Our target is the bacterial nitrogen regulatory protein P-II. The site is mostly helical, with small side chains at its centre and acidic ones around them.

Target sequence: MKLLIAIIKPSRLEEVRQALNSLDVHGMTVTEVKGYGRQKGHSEIYRGTEYAVHFLPKLKVEIAVDAAQVDAVATAIKDSAQTGRIGDGKIFILDLEQAIRIRTGETGTEAL

Starting nanobody: DVQLQESGGGSVQAGGSLTLSCTASGLDLSKNATGWYRQAPGKERELIATINSKGKLLYKDSVQGRFIITRDNTGDNTKSTVTLQMNRLKPEDTAVYYCNTYDSSTSKSTWGQGTRVTVSS

The two are predicted to dock like this:
Amino acid sequence: MKLLIAIIKPSRLEEVRQALNSLDVHGMTVTEVKGYGRQKGHSEIYRGTEYAVHFLPKLKVEIAVDAAQVDAVATAIKDSAQTGRIGDGKIFILDLEQAIRIRTGETGTEAL
Amino acid sequence: DVQLQESGGGSVQAGGSLTLSCTASGLDLSKNATGWYRQAPGKERELIATINSKGKLLYKDSVQGRFIITRDNTGDNTKSTVTLQMNRLKPEDTAVYYCNTYDSSTSKSTWGQGTRVTVSS
């Protein structure tokens, strides 16, 4: 089992959702986050630090999948979230030791 | 367990057509999605087209209007054939094409062995 964590532009969420729906991948969690990175634009010094003005809104999308499906899901997210511009984000893929469906107590891939 | 049979690859001149076929069995067809992916030499695998359990289609922009995915179900809702009709083929469509199936009720997925498509200029 794998856990995918995708950091994407907020404007790309619907395209990602449609791509995952077209794979019948339904379990996703979205969290609003701030991303820090290299951006062209203005910067400010605030209380002796510059980095605070470079945080930009991003979405964190979390998806747990069978290991055999991870490449399909990663490809779908990358292709649907991509704009070709700075700030498109990253996909992190982690080993997932266990999943438990709270309603039924099913474990492993059956819980996904 | 899911079982796949892929067919339809081959060589064709630019502008020609090919039809790929993927027969999947051992699925709950009310819960399955099927898709076509391709990998050109030295490139990452990319999504080409999918059809989900509810019949929703997705195409990669570079094949929109040229490729058509269709599904025909057979048996007691446990077997399907998913077809990729590839029209107006270009040399850049040269790749190994893979079928992928996903059953959302079991979270099981299976990759095909791939079928080679070569498009000559």
């Amino acid at each position: 089992m794998k856990l995918l964590i995708a950091i994407i532009k907020p404007s790309r969420l619907e395209e990602v959702r449609q791509a995952l729906n077209s794979l019948d991948v339904h379990g996703m969690t979205v969290t609003e986050v701030k991303g820090y990175g290299r951006q062209k634009g203005h910067s400010e010094i605030y209380r002796g630090t510059e980095y605070a003005v470079h945080f930009l809104p991003k979405l964190k999308v979390e998806i747990a999948v069978d290991a055999a499906q991870v490449d399909a899901v990663a490809t779908a997210i990358k292709d649907s979230a991509q704009t070709g511009r700075i700030g498109d984000g990253k996909i992190f893929i982690l080993d997932l030791e266990q999943a438990i469906r709270i309603r039924t107590g099913e474990t492993g891939t059956e819980a996904l | 367990d899911v079982q796949l049979q892929e067919s339809g690859g081959g060589s064709v001149q630019a502008g020609g057509s090919l039809t790929l076929s993927c027969t999947a069995s051992g699925l709950d067809l009310s819960k399955n999605a099927t898709g076509w992916y391709r990998q050109a030499p030295g490139k990452e695998r990319e999504l080409i087209a999918t059809i989900n359990s509810k019949g929703k289609l997705l195409y990669k922009d570079s094949v929109q209007g040229r490729f058509i995915i269709t599904r025909d179900n057979t048996g007691d809702n446990t077997k399907s054939t998913v077809t990729l009709q590839m029209n107006r083929l270009k040399p850049e469509d040269t790749a190994v094409y893979y079928c992928n199936t996903y059953d959302s009720s079991t979270s099981k997925s299976t990759w095909g062995q791939g079928t080679r498509v070569t498009v000559s200029s």

Numbering is sequential along each chain, without an antibody scheme. All structures here are computed, and every effect on binding comes from a calculation rather than an experiment. Each round makes replacements in the working design, our best nanobody so far.

We begin with p.Lys56Asn, p.Leu58Phe and p.Asn100Tyr, and predicted binding is much stronger. In CDR2, position 56 only grazes the target before and after. Leu58 lay against the target's Ala19 and Ser22; Phe58 covers Glu15, Gln18 and Ala19. In CDR3, position 100 trades a hydrogen bond to target Gln69 for packing on Ala72. Rings plausibly suit these exposed alanines, though no replacement is tested alone. All three enter the working design.

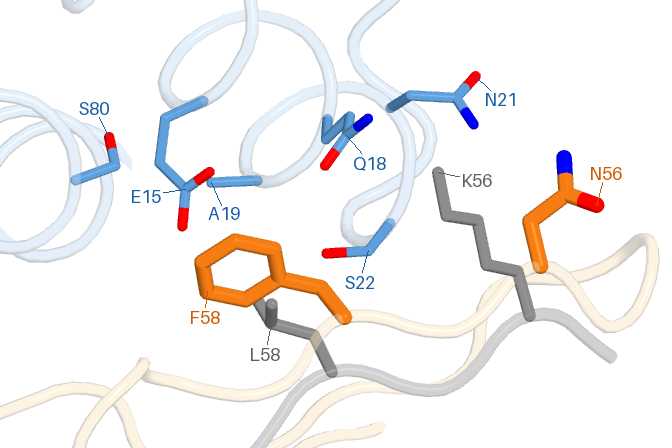
Binder p.Leu58Phe and p.Lys56Asn near target Gln18, Ala19 and Ser22, with old side chains gray, new ones orange and target residues blue. Each close-up shows one of several predicted models, with close polar atoms joined by dashes; the description keeps to bonds found in a majority of the models.

Round two pairs p.Tyr100Asn with p.Ser107Thr, and predicted affinity falls sharply. The ring on target Ala72 goes, and a methyl group joins the CDR3 serine that hydrogen-bonded to target Asp66. The variant cannot be placed reliably, so its contacts are unknown.

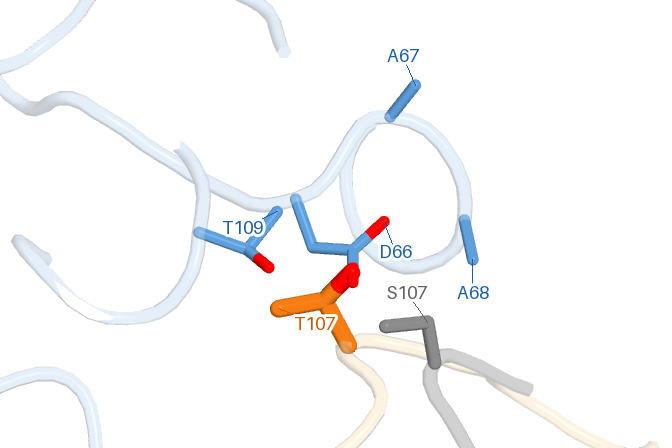
Binder p.Ser107Thr overlaid on the earlier pose, near target Asp66 and Thr109.

Next, p.Tyr100Gly, p.Tyr102Asn and p.Ser107Tyr are heavily disfavored by the calculation. The binder's Tyr102 hydrogen-bonded to Asp66 and rested against it and Gln69. No dependable pose emerges, perhaps because both original CDR3 rings are gone.

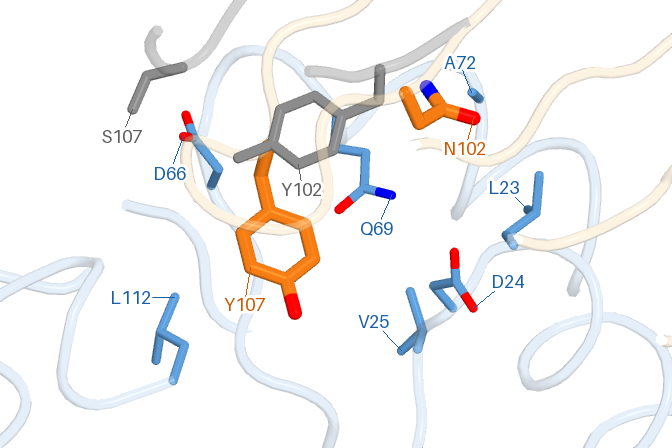
Binder p.Ser107Tyr and p.Tyr102Asn overlaid on the earlier pose, near target Asp66 and Gln69.

With p.Ala33Ile and p.Ile51Val, predicted binding is weaker. In CDR1, Ile33 still meets target Leu23 and Asp24 but loses alanine's backbone hydrogen bond to Asp24. Position 51 gives up its faint touch on target Ser22. The binder's Glu44 gains a salt bridge to Lys78, while its Thr50 and Asn52 lose hydrogen bonds to Ser22 and Asn21. The bulkier Ile33 may be shifting the nanobody.

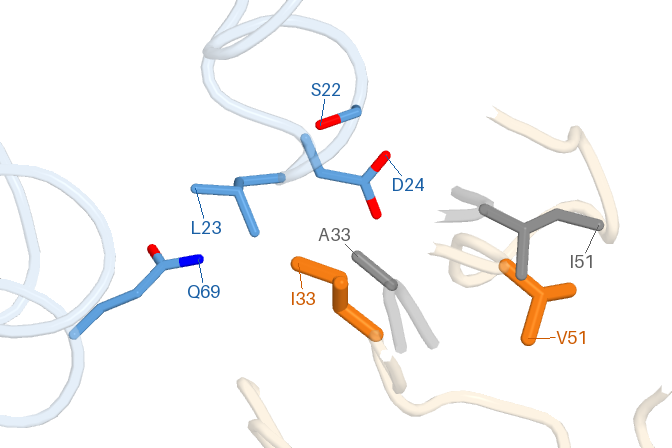
Binder p.Ala33Ile and p.Ile51Val near target Ser22, Leu23 and Asp24.

Round five, p.Ser53Lys with p.Ser109Leu, is predicted to weaken binding greatly. The binder's Ser53, in CDR2, held Asp24 through backbone and side-chain hydrogen bonds; its Ser109, in CDR3, bonded to the backbone of Ala68. Placement becomes uncertain. Lysine complements aspartate's charge, but these spots may need short hydroxyl side chains.

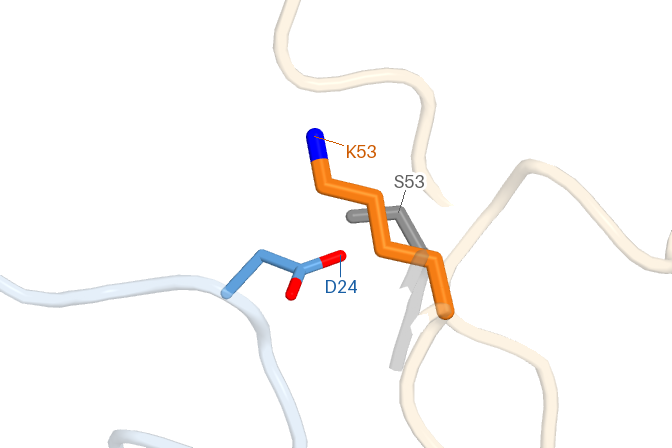
Binder p.Ser53Lys beside target Asp24.

For p.Asn52Ser with p.Phe58Ile, predicted affinity drops steeply. The binder's Asn52, in CDR2, hydrogen-bonded to Asp24 and the Asn21 backbone. Serine is shorter, and isoleucine lacks the flat face that covered target Ala19. With the pose unresolved, we cannot divide the blame.

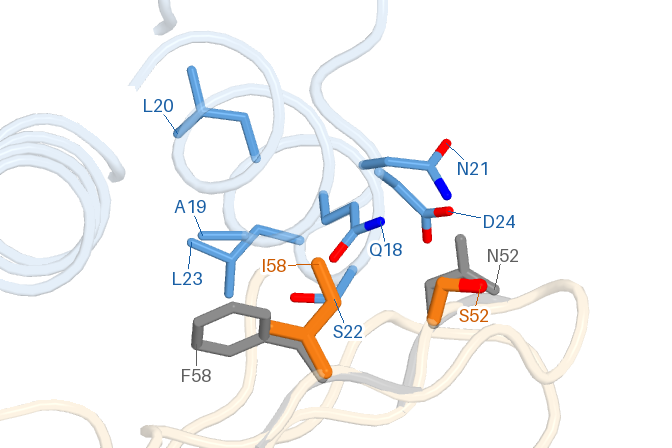
Binder p.Phe58Ile and p.Asn52Ser overlaid on the earlier pose, near target Ala19, Asn21 and Asp24.

Now take p.Asn32Arg, p.Ala33Leu and p.Ser109Asn: predicted binding is far weaker. In CDR1, Asn32 only brushed target Asp24. Arginine offers an opposite charge, but the other replacements enlarge small residues lying against the target. Crowding is possible, though no trustworthy structure shows it.

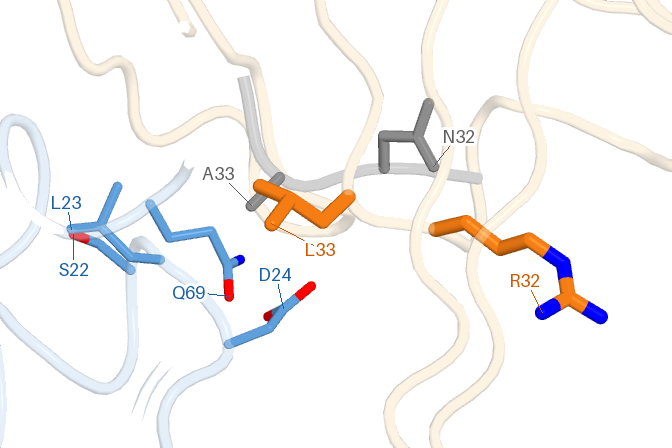
Binder p.Ala33Leu and p.Asn32Arg near target Leu23 and Asp24.

The calculation strongly disfavors round eight, p.Ala33Gly, p.Phe58Asn and p.Tyr100Asn. These strip away the methyl group on target Leu23 and the rings on Ala19 and Ala72. Lost nonpolar surface could explain why the nanobody finds no clear position.

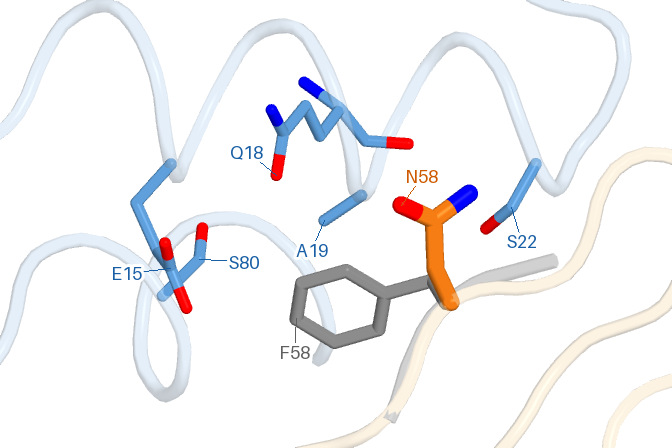
Binder p.Phe58Asn overlaid on the earlier pose, near target Gln18 and Ala19.

Combining p.Ala33Val, p.Asn52Ser and p.Ser53Ala brings a large fall in predicted affinity. All three original residues hydrogen-bonded to target Asp24, and alanine has no hydroxyl to offer. The new arrangement is uncertain, but disruption around that aspartate seems plausible.

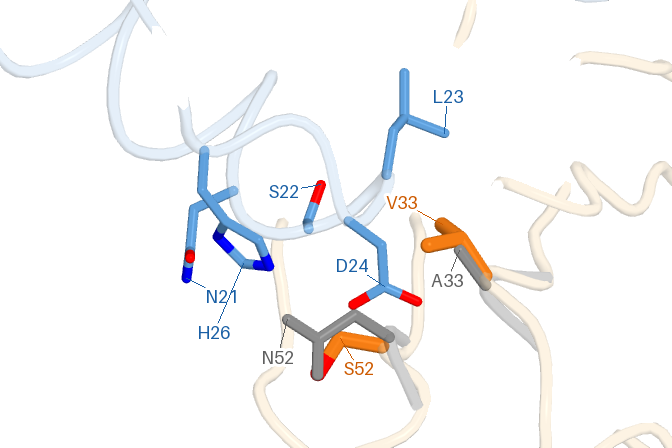
Binder p.Asn52Ser and p.Ala33Val overlaid on the earlier pose, near target Ser22 and Asp24.

In round ten, p.Tyr100Arg, p.Tyr102Val and p.Ser109His leave predicted binding much weaker. The tyrosines that covered target Ala72, Asp66 and Gln69 disappear, and a ring replaces the serine against Ala68. No reliable model separates these effects.

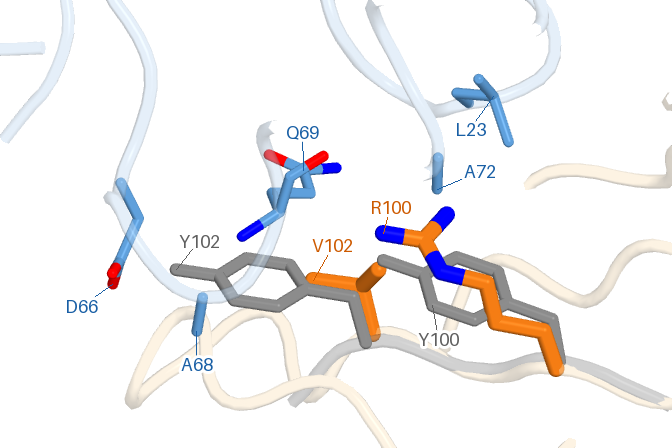
Binder p.Tyr102Val and p.Tyr100Arg overlaid on the earlier pose, near target Asp66, Gln69 and Ala72.

Then come p.Ile51Trp, p.Ser53Val and p.Phe58Tyr, together predicted to weaken binding severely. Position 51, scarcely in contact, grows bulky; position 53 loses its hydroxyl for target Asp24; the ring on Ala19 gains one. The pose is undetermined, and we learn little about tyrosine alone.

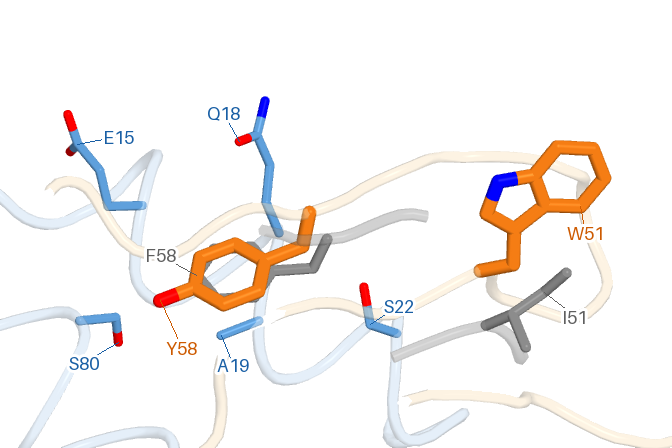
Binder p.Phe58Tyr and p.Ile51Trp near target Gln18, Ala19 and Ser22.

With p.Phe58Trp and p.Ser109Leu, predicted affinity again falls a long way. Tryptophan enlarges the ring on target Ala19, and leucine removes the hydroxyl beside Ala68. Either might misfit, and no convincing complex forms to show which.

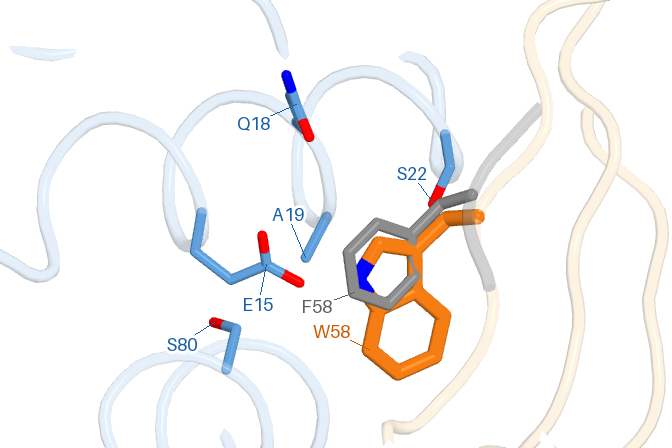
Binder p.Phe58Trp near target Glu15, Gln18 and Ala19.

Round thirteen, p.Ser53Asp with p.Tyr102Phe, is strongly disfavored by the calculation. The former puts negative charge where serine bonded to target Asp24; the latter deletes the hydroxyl available to Asp66. Repulsion and lost hydrogen bonding are reasonable guesses, as the placement is doubtful.

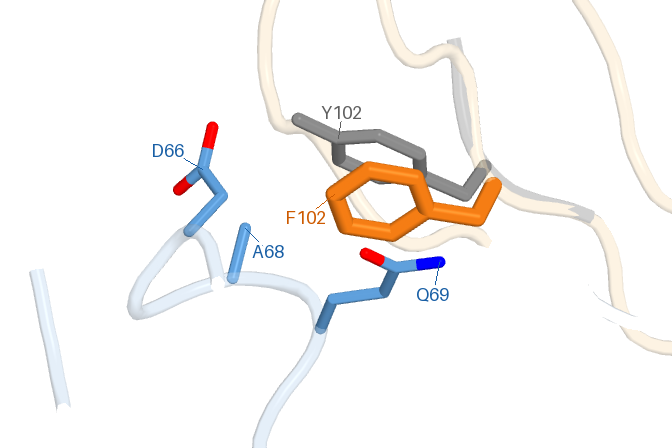
Binder p.Tyr102Phe overlaid on the earlier pose, near target Asp66 and Gln69.

With p.Asn52Ser and p.Ser107Arg, predicted affinity rises. Ser52 gives up asparagine's hydrogen bonds to target Asn21 and Asp24 but makes a backbone-to-backbone one with Ser22. Arg107 loses serine's bond to target Asp66 yet packs against it, hydrogen-bonds to Thr109 and forms a salt bridge with Glu110. The binder's Phe58 also exchanges Glu15 for Ser80. A long cation plausibly suits this acidic edge, although neither replacement is isolated. Both join the working design, so Ser52, present in two earlier setbacks, is tolerated in this company.

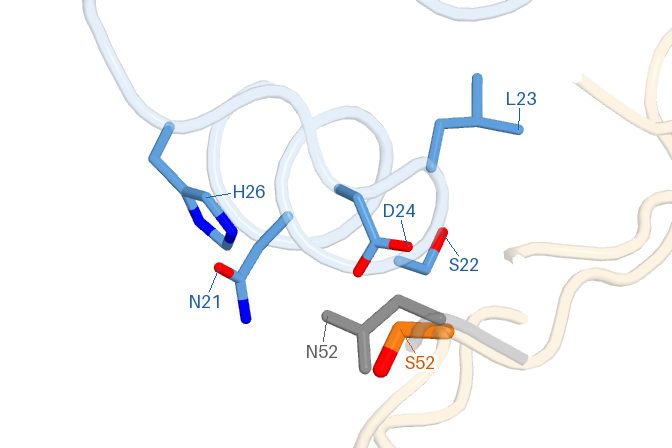
Binder p.Asn52Ser near target Asn21, Ser22 and Asp24.

From that design, p.Ile51Val and p.Arg107Asp make predicted binding far weaker. Ile51 hardly met target Ser22, whereas Arg107 paired with Glu110. An acid near Asp66 and Glu110 would probably be repelled, though the model cannot settle on a pose.

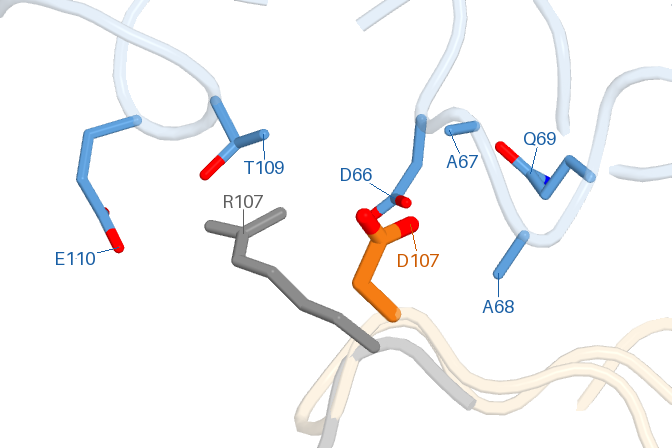
Binder p.Arg107Asp overlaid on the earlier pose, near target Asp66 and Glu110.

Round sixteen, p.Asn56Ile, p.Arg107His and p.Ser109Trp, is predicted to weaken binding greatly. Asn56 only skimmed target Asn21 and Ser22. Histidine lacks arginine's reach and dependable charge for Glu110, and tryptophan may crowd Ala68. These remain inferences, since the binder's position is unclear.

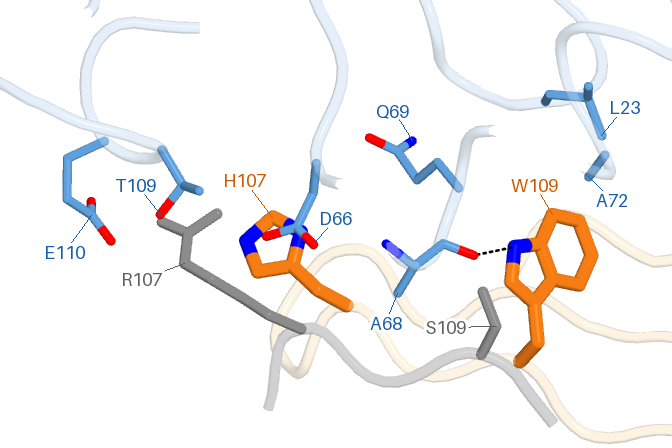
Binder p.Arg107His and p.Ser109Trp near target Asp66, Ala68 and Glu110.

The best design overall comes from round fourteen and carries p.Asn52Ser, p.Lys56Asn, p.Leu58Phe, p.Asn100Tyr and p.Ser107Arg. Its interface is confidently modelled, and predicted binding is much stronger than at the start.

Final nanobody: DVQLQESGGGSVQAGGSLTLSCTASGLDLSKNATGWYRQAPGKERELIATISSKGNLFYKDSVQGRFIITRDNTGDNTKSTVTLQMNRLKPEDTAVYYCYTYDSSTRKSTWGQGTRVTVSS

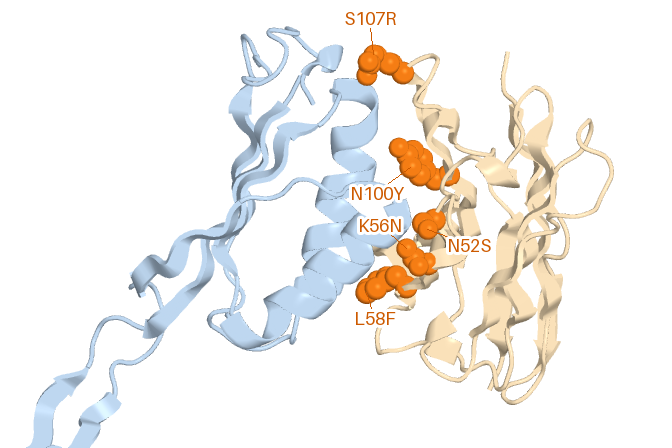
The whole final complex, target pale blue and binder pale orange, with side chains that differ from the start as orange spheres.

So what does this target want? The predictions favor aromatic rings over its helical alanines: binder Phe58 on Ala19 and Tyr100 on Ala72. They favor small residues along target Ser22 to Asp24, namely Ala33, Ser52 and the hydrogen-bonding Ser53, with Ser109 against the Ala68 backbone. At the acidic edge, they favor Tyr102 bonding to Asp66 and Arg107 reaching Glu110. The nanobody framework contributes too, with Tyr37 and Trp111 on Ala72, Leu47 on Ala76, and salt bridges from Lys60 to Asp79 and Asp61 to Arg12.

Because replacements always come in groups, the cautions are provisional. The predictions favor avoiding extra bulk at binder positions 33 and 109, acids at 53 and 107, and loss of the rings at 58, 100 and 102.